Tuning a minibinder against a YkgJ family protein

The target is a YkgJ family cysteine cluster protein from Nitrospinota.

Target sequence: MAKWWEKEPVRFECQQGCFKCCMKPGVVYFDADDVHRAADYVGLNPSEFRKKYRLRKFEGYWEMEVKEGEACTFLTMQGCSIHPAKPKQCSAYPFWKEHLDSKNYWTLVGGFCPGIGEGPPVPAKEIKQYLRDFRL

Starting binder: SEAERLLQLFKELGKQDLQARPLPGGVLLIRSGAVSIRYDVDAAVVTVRVRGRETRVRTAEEFLRALRRAQRAVPDDPRFARLIRATERWVAQ

Structure prediction before any mutation:
Amino acid sequence: MAKWWEKEPVRFECQQGCFKCCMKPGVVYFDADDVHRAADYVGLNPSEFRKKYRLRKFEGYWEMEVKEGEACTFLTMQGCSIHPAKPKQCSAYPFWKEHLDSKNYWTLVGGFCPGIGEGPPVPAKEIKQYLRDFRL
Amino acid sequence: SEAERLLQLFKELGKQDLQARPLPGGVLLIRSGAVSIRYDVDAAVVTVRVRGRETRVRTAEEFLRALRRAQRAVPDDPRFARLIRATERWVAQ
Repeated sequence: MAKWWEKEPVRFECQQGCFKCCMKPGVVYFDADDVHRAADYVGLNPSEFRKKYRLRKFEGYWEMEVKEGEACTFLTMQGCSIHPAKPKQCSAYPFWKEHLDSKNYWTLVGGFCPGIGEGPPVPAKEIKQYLRDFRL
Repeated sequence: SEAERLLQLFKELGKQDLQARPLPGGVLLIRSGAVSIRYDVDAAVVTVRVRGRETRVRTAEEFLRALRRAQRAVPDDPRFARLIRATERWVAQ
């Protein structure tokens, strides 16, 4: 059965200067590949990276906590300091399963993410790839 | 419809950073001392809980009245005052 986002245009374009998703409290998930890429980017091996950023193992992922009232440890005045090596969770945002399962919930995410509803339609094929990239 | 107006209200409150965090099927808008507010997007209902007592509302106008009543339990919370003012502006449109 076709998903609602396969039946109508879904528009998204990250707005210049917006870092709201990096300021959201919760957990940043790194799978093993994400750890390797990010560690390599910052000049560490995976073990050193996990220790330095206090990653905790959880169900096939490594978790980095973003506490209430704080921003992601990688957020700087110029944006994400590991932007070319972002974990797949961040690269797929806002196209997460949780956000897309309900059109009404997607509308609510648009209250937080100003890029939703902006720009050209995002092809359904691309949305499917984001959903494969981050499967939580 | 009233459900759609309520959805658009909560979208607007999100734009003003008056959302707290996502929950399955909804949003926890505020948890402040004795008051918590949860919007269930698919049921189109807002639950306003004050010291263990729940009020369920389904329109923006009902929500505003519930907020004004709940304010007595959190008189010094600036976030709650901002929430009321934002909701008042929405209802007045």

All structures and binding outcomes here are a computer model's predictions, not measurements.

Mutant 1. The swaps are Leu7→Ile, Asp17→Arg and Leu23→Glu. The binder's Leu7 rests against the target's Asn104, Thr107 and Leu108, Asp17 forms a salt bridge with Lys20, and Leu23 grazes Tyr105. Carrying these swaps, the binder is predicted to interact far more weakly than the baseline, the starting design. No reliable binding pose emerges. Arginine may repel the lysine that aspartate attracted, though the other swaps could also contribute.

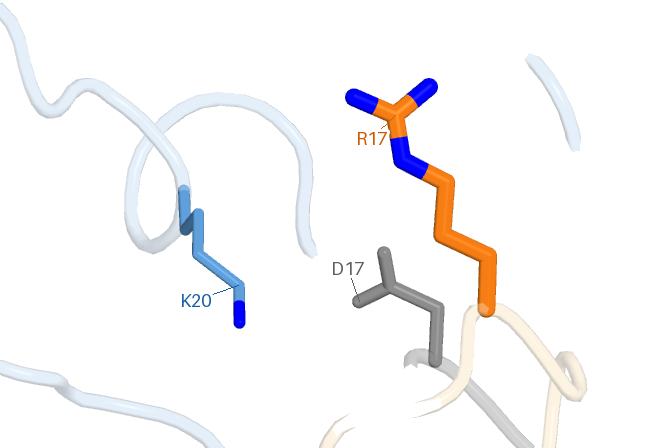
Asp17→Arg by the target's Lys20, overlaid on the baseline pose, with the old side chain gray, the new one orange and target residues blue. Throughout, dashed lines are the polar contacts of just the one model drawn; the discussion ignores those that don't recur across predictions.

Mutant 2. Next come Lys15→Glu, Pro22→Leu and Val27→Leu. Lys15, in the binder's first helix, lies against the target's Gly111, and their backbones share a hydrogen bond. Pro22 brushes the target's Lys24 and Tyr105, and Val27 brushes Leu108. Predicted affinity declines steeply from the baseline. The model cannot place the binder with confidence, so it is unclear whether the charge reversal or the larger side chains are responsible.

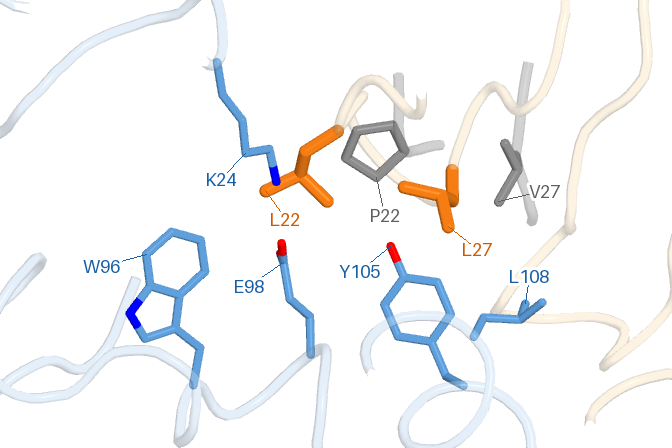
Pro22→Leu and Val27→Leu near the target's Lys24, Tyr105 and Leu108.

Mutant 3. Pro22→Leu and Val27→Leu now come with Leu28→Val. The old proline and valine only skim the target, and the binder's Leu28 has no lasting contact. The binder is now predicted to bind more readily, and this mutant becomes the baseline. Leu22 nestles against the target's Tyr105, Leu108, Val109 and Phe112, while Leu27 reaches Leu108 and Phe112. The binder's Ala20 also meets Phe112, and Val28 makes no steady contact. Covering this hydrophobic patch probably drives the gain, although no swap is tested alone.

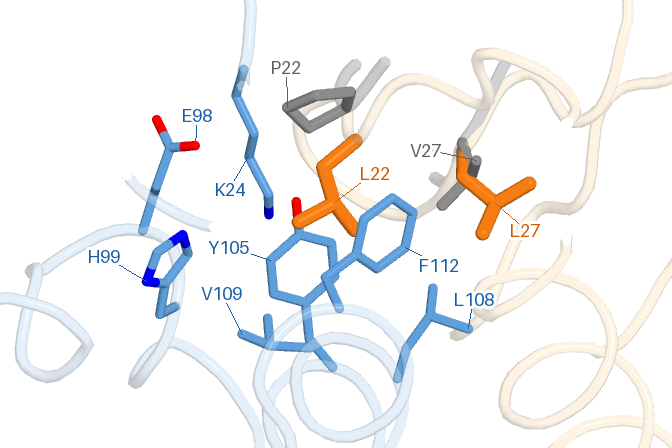
Pro22→Leu and Val27→Leu with the target's Tyr105, Leu108, Val109 and Phe112.

Mutant 4. The swaps are Phe10→Met, Lys15→Glu and Leu23→Arg. The binder's Phe10 grazes the target's Leu108, Lys15 sits against Gly111, and Leu23 makes a backbone hydrogen bond to Tyr105. With this trio, predicted binding gets much worse. There is no dependable pose to inspect. Both failures involving Glu15 cast suspicion on it, but a charged arginine beside the hydrophobic patch could also be costly.

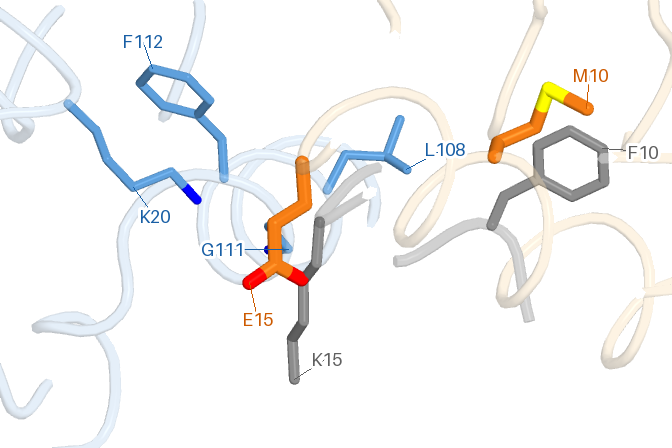
Lys15→Glu and Phe10→Met near the target's Leu108 and Gly111.

Mutant 5. This one combines Gln8→Met, Lys15→Pro and Leu27→Pro. The binder's Gln8 skims the target's Thr107, Lys15 contacts Gly111, and Leu27 leans on Leu108 and Phe112. The modelled interaction is far weaker than the baseline's, with no convincing pose. Proline lacks the backbone NH that helices and strands use for hydrogen bonding, so adding one to each may distort the binding surface.

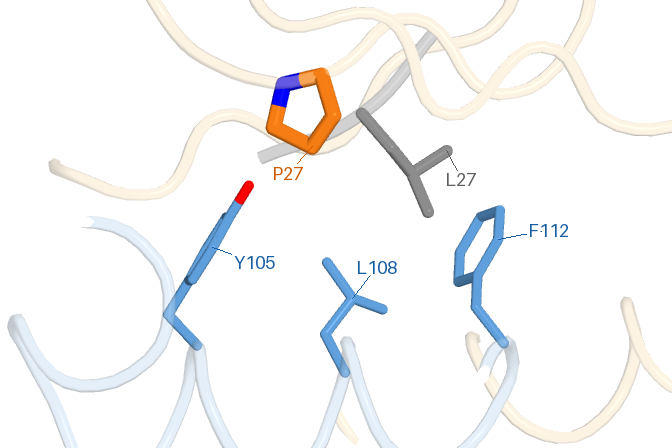
Leu27→Pro overlaid on the baseline pose, by the target's Leu108 and Phe112.

Mutant 6. The swaps are Leu7→Met, Phe10→Ile and Arg21→Val. The binder's Leu7 contacts the target's Asn104 and Thr107, while Phe10 and Arg21 lightly touch Leu108 and Glu68, respectively. Computed affinity falls far below the baseline, and the binder's placement is uncertain. The helix swaps keep their hydrophobic character but change shape, which may spoil the fit. Valine also removes a positive charge near the target's glutamate.

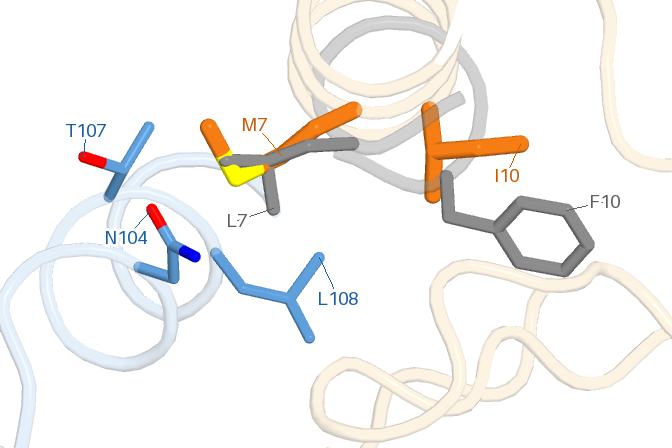
Leu7→Met and Phe10→Ile beside the target's Asn104, Thr107 and Leu108.

Mutant 7. Here Ser1→Gly accompanies Lys15→Glu. The binder's Ser1 has no steady partner, and Lys15 rests on the target's Gly111. The binder is now expected to bind less readily than the baseline. Gly1 stays free of lasting contacts, while Glu15 lies against Gly111 and makes a backbone hydrogen bond with it. These contacts do not explain the decline. Glutamate is the likelier cause, since only that swap sits at the interface.

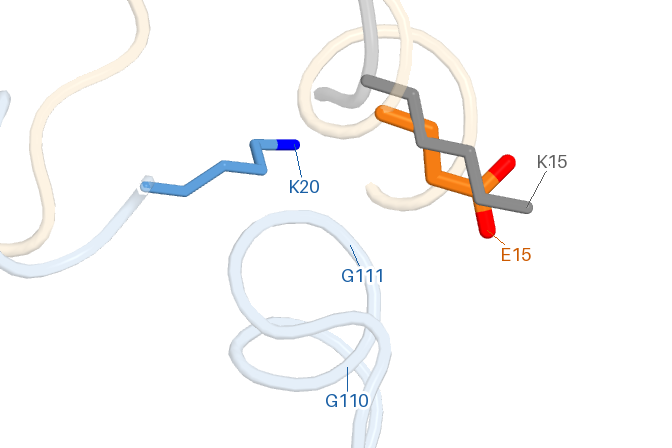
Lys15→Glu near the target's Lys20, Gly110 and Gly111.

Mutant 8. The swaps are Gln8→Tyr, Lys11→Tyr and Leu27→Tyr. The binder's Gln8 brushes the target's Thr107, Lys11 lies along Thr107 and Gly110, and Leu27 contacts Leu108 and Phe112. With the three tyrosines, predicted binding gets much worse, and no trustworthy pose is found. Glycine lets a partner approach the target's helix closely, so a rigid ring may fit there less well than flexible lysine. Any of the three rings could cause crowding.

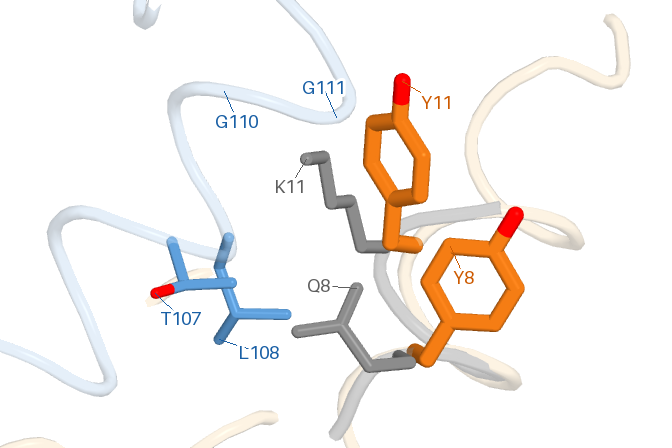
Lys11→Tyr and Gln8→Tyr facing the target's Thr107 and Gly110.

Mutant 9. This pair is Ala20→Leu and Ala73→Val. The binder's Ala20, in a loop, touches the target's Phe112, while Ala73, in the second helix, has no regular contact. Carrying both, the binder forms a stronger predicted interaction and becomes the new baseline. Leu20 keeps the Phe112 contact, and Val73 makes none. Elsewhere, the binder's Leu7 picks up the target's Leu108, and Asp42 hydrogen-bonds to Ser102. Leucine plausibly covers more of the aromatic ring than alanine, though valine may help indirectly.

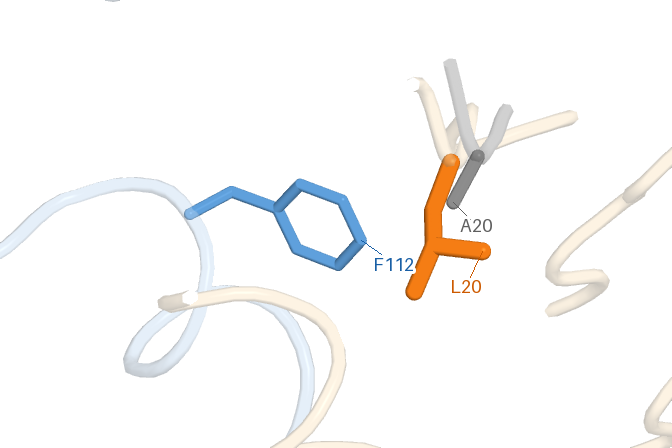
Ala20→Leu against the target's Phe112.

Mutant 10. The swaps are Leu22→Asn and Leu23→Ile. The binder's Leu22 spans the target's Tyr105, Leu108, Val109 and Phe112, and Leu23 hydrogen-bonds to Tyr105 through its backbone. Predicted affinity drops sharply from the baseline. Asn22 contacts only Glu98 and Tyr105, Ile23 lacks the hydrogen bond, and the binder's Leu20 loses Phe112. A new salt bridge from the binder's Arg79 to the target's Glu68 does not compensate. Short, polar asparagine probably leaves the hydrophobic patch poorly covered.

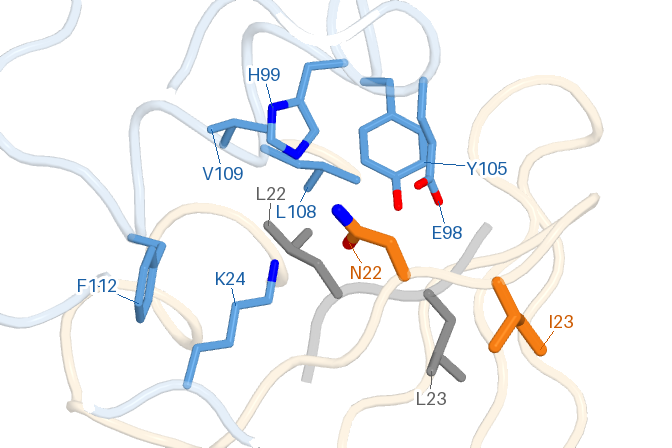
Leu22→Asn and Leu23→Ile near the target's Glu98, Tyr105 and Phe112.

Mutant 11. Next are Lys15→Arg, Leu22→Pro and Ala34→Pro. The binder's Lys15 touches and hydrogen-bonds to the target's Gly111, Leu22 covers the hydrophobic patch, and Ala34 has no steady contact. The model has this binder binding far less readily. Arg15 preserves the Gly111 interactions and Pro34 gains no partner, but Pro22 retains only Tyr105, and the binder's Leu20 loses Phe112. Although the binder's Lys11 and Val41 gain the target's Gly111 and Leu108, the lost hydrophobic packing probably matters more.

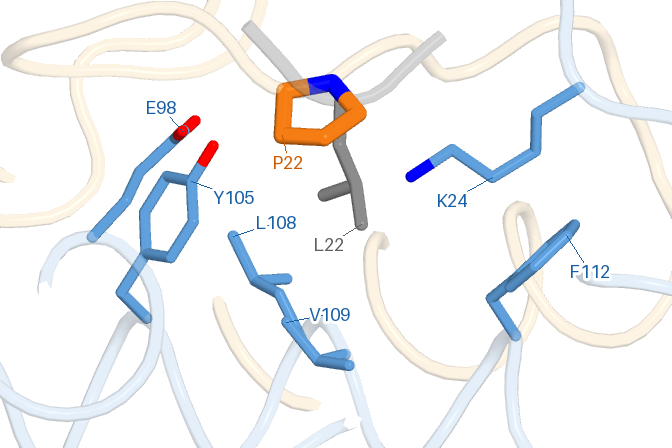
Leu22→Pro with the target's Tyr105, Leu108, Val109 and Phe112.

Mutant 12. The swaps are Phe10→Trp, Lys11→Tyr and Gly26→Val. The binder's Phe10 grazes the target's Leu108, Lys11 rests on Gly110, and Gly26 skims Tyr105 and Leu108. For this combination, computed binding gets much worse, and the model settles on no clear pose. All three swaps add bulk close to the target's helix, so crowding is a reasonable guess.

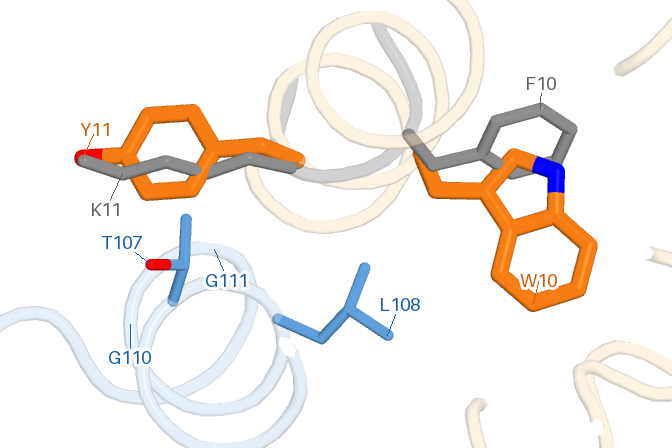
Lys11→Tyr and Phe10→Trp near the target's Leu108 and Gly110.

Mutant 13. Gly26→Ile is paired with Val41→Thr. The binder's Gly26 lies just within reach of the target's Tyr105 and Leu108, and Val41 presses against Asn104 and Tyr105. The predicted interaction is far weaker than the baseline's, without a reliable pose. Threonine keeps valine's shape but puts a hydroxyl at a packing site. Isoleucine may also need space, or a backbone geometry, that position 26 cannot offer.

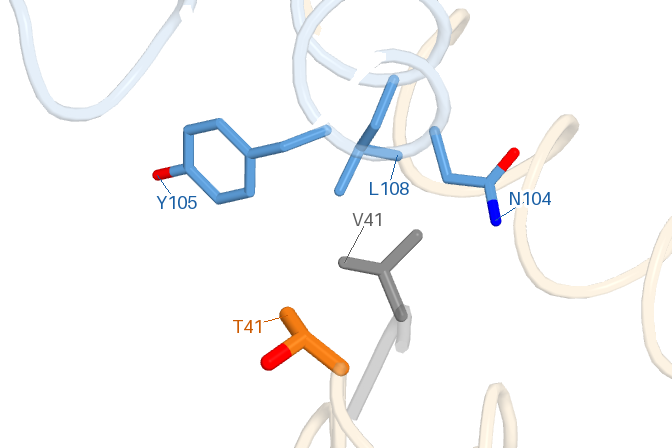
Val41→Thr overlaid on the baseline pose, by the target's Asn104 and Tyr105.

Mutant 14. The swaps are Lys15→Arg and Leu22→Phe. The binder's Lys15 holds the target's Gly111, and Leu22 spans the hydrophobic patch. Modelled affinity shows a large decline. Phe22 contacts Tyr105, Leu108 and Val109 but misses Phe112, as does the binder's Leu20. Arg15 loses the hydrogen bond and only grazes the target's Lys20 and Gly111. The binder's Lys11 slides from Gly110 to Gly111, and Val41 gains Leu108. The ring may be too bulky to seat properly, though arginine could share the blame.

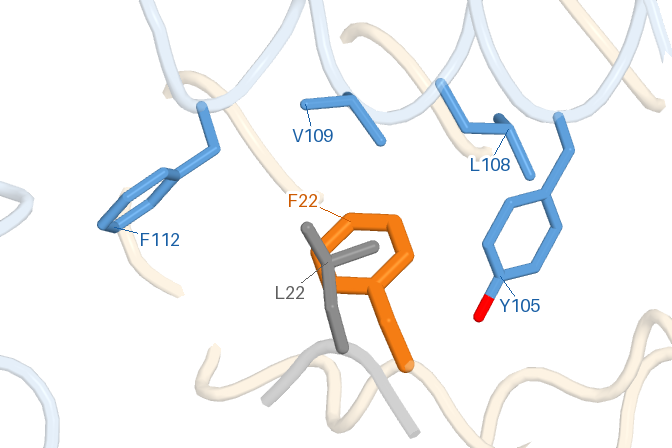
Leu22→Phe among the target's Tyr105, Leu108, Val109 and Phe112.

Mutant 15. Lys15→Glu comes with Leu20→Asp. The binder's Lys15 contacts and hydrogen-bonds to the target's Gly111, and Leu20 leans on Phe112. The binder is now predicted to bind far less readily. Glu15 keeps both Gly111 interactions, but Asp20 finds no steady partner. The pose shifts, separating the binder's Lys11 from Gly110 and its Leu22 from Phe112. A carboxylate is a poor match for that ring, and probably adds to the penalty suspected for Glu15.

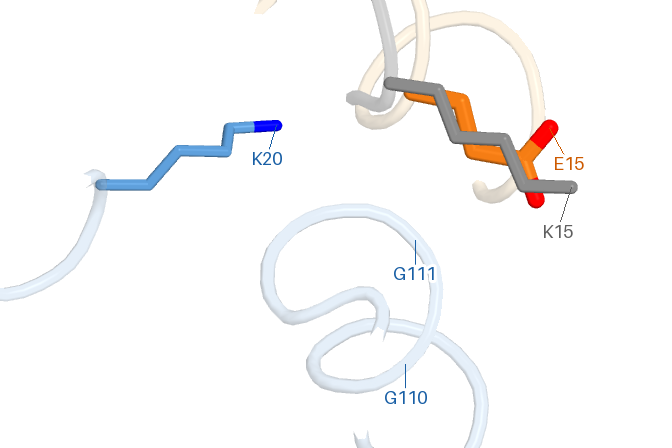
Lys15→Glu beside the target's Lys20, Gly110 and Gly111.

Mutant 16. The swaps are Leu7→Tyr, Arg21→Tyr and Leu27→Phe. In this baseline, the binder's Leu7 contacts the target's Asn104, Thr107 and Leu108, Arg21 forms a salt bridge with Glu68, and Leu27 only brushes Tyr105. With these aromatics, predicted binding gets much worse, and the pose is uncertain. Tyr21 cannot form the salt bridge, and Tyr7 may be too large for leucine's place against the helix.

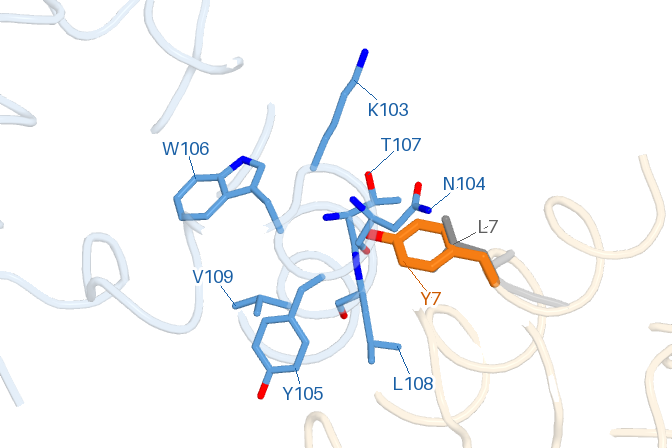
Leu7→Tyr overlaid on the baseline pose, facing the target's Asn104, Thr107 and Leu108.

Mutant 17. This pair is Phe10→Val and Asp42→Thr. The binder's Phe10 lightly touches the target's Leu108, and Asp42 hydrogen-bonds to Ser102. Carrying them, the binder has a far weaker computed interaction than the baseline, with no convincing placement. Threonine may be a poorer partner for the serine. Every mutant that replaces Phe10 has also fared badly, so its ring may support the binder's own fold, although it is never swapped alone.

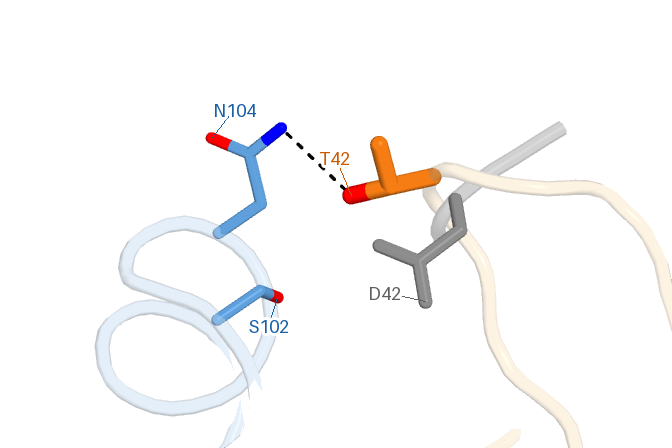
Asp42→Thr near the target's Ser102 and Asn104.

Mutant 18. The swaps are Lys11→Arg and Leu22→Gln. The binder's Lys11 rests on the target's Gly110, and Leu22 covers the hydrophobic patch. Predicted affinity declines from the baseline. Arg11 keeps Gly110, adds contact with Thr107 and hydrogen-bonds to that residue's backbone. Gln22 gives up the hydrophobic packing for hydrogen bonds to the target's Lys24 and His99. These polar gains may soften the loss, but they apparently cannot replace burying the patch.

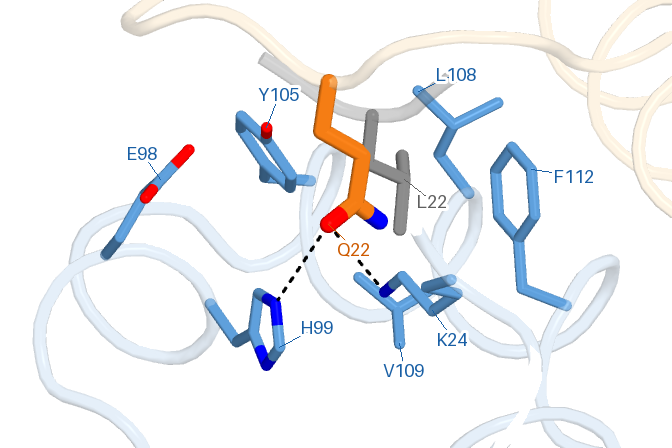
Leu22→Gln with the target's Lys24, His99 and Tyr105.

Mutant 19. Here the swaps are Lys15→Gln, Leu22→Met and Leu27→Phe. The binder's Lys15 holds the target's Gly111, Leu22 spans the patch, and Leu27 grazes Tyr105. The binder is expected to bind far less readily than the baseline. Yet Gln15 keeps the Gly111 contact and hydrogen bond, Met22 reaches all of leucine's partners, and Phe27 still grazes Tyr105. The contacts offer no explanation for the drop.

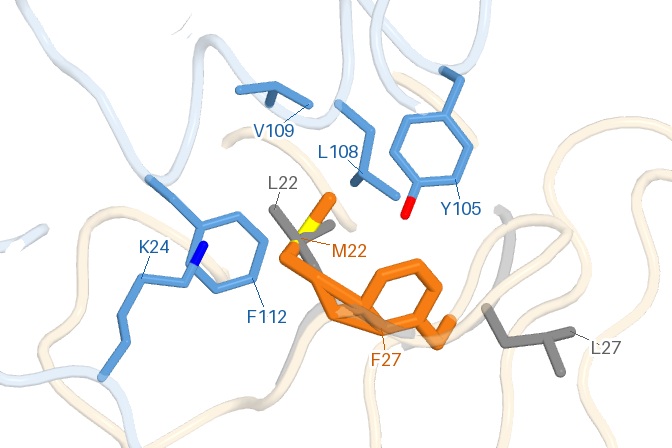
Leu22→Met and Leu27→Phe near the target's Tyr105, Leu108, Val109 and Phe112.

The best design is mutant 9, which carries Ala20→Leu, Pro22→Leu, Val27→Leu, Leu28→Val and Ala73→Val. Its interface is modelled with confidence, and its predicted binding is far better than that of the starting design.

Final binder: SEAERLLQLFKELGKQDLQLRLLPGGLVLIRSGAVSIRYDVDAAVVTVRVRGRETRVRTAEEFLRALRRAQRVVPDDPRFARLIRATERWVAQ

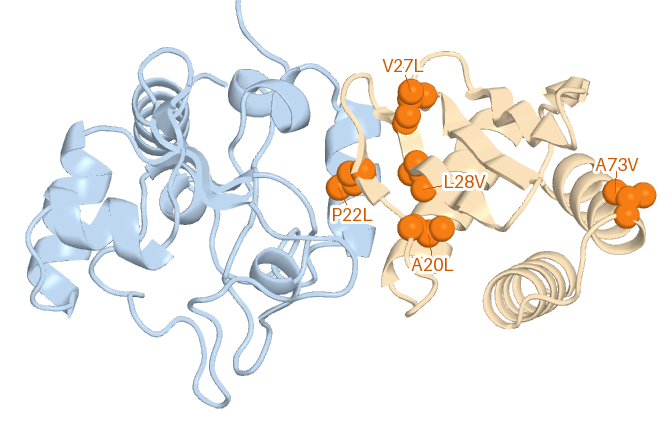
The whole final complex, with the target pale blue, the binder pale orange and side chains that differ from the start as orange spheres.

The predictions favor a binder that covers the target's Tyr105, Leu108, Val109 and Phe112 with medium-sized aliphatic side chains. Leucine at binder position 22 reaches all four, and Leu20 adds cover on Phe112. The binder's Leu7, Val28 and Tyr39 gather around the target's Leu108, while Val41 meets Asn104 and Tyr105.

Around this patch, the favored binder keeps Lys11 and Lys15 against the target's Gly110 and Gly111, with backbone hydrogen bonds from Lys15 to Gly111 and from Leu23 to Tyr105. Its Arg21 pairs with the target's Glu68, and its Asp42 with Ser102.

The predictions argue against polar side chains at binder positions 20 and 22, replacing Lys15, prolines in the contacting helix and strands, and extra bulk at positions 7 and 26. These warnings come from combined swaps, so each is an inference. Above all, the model favors keeping the hydrophobic patch snugly covered over trading that cover for new hydrogen bonds or salt bridges.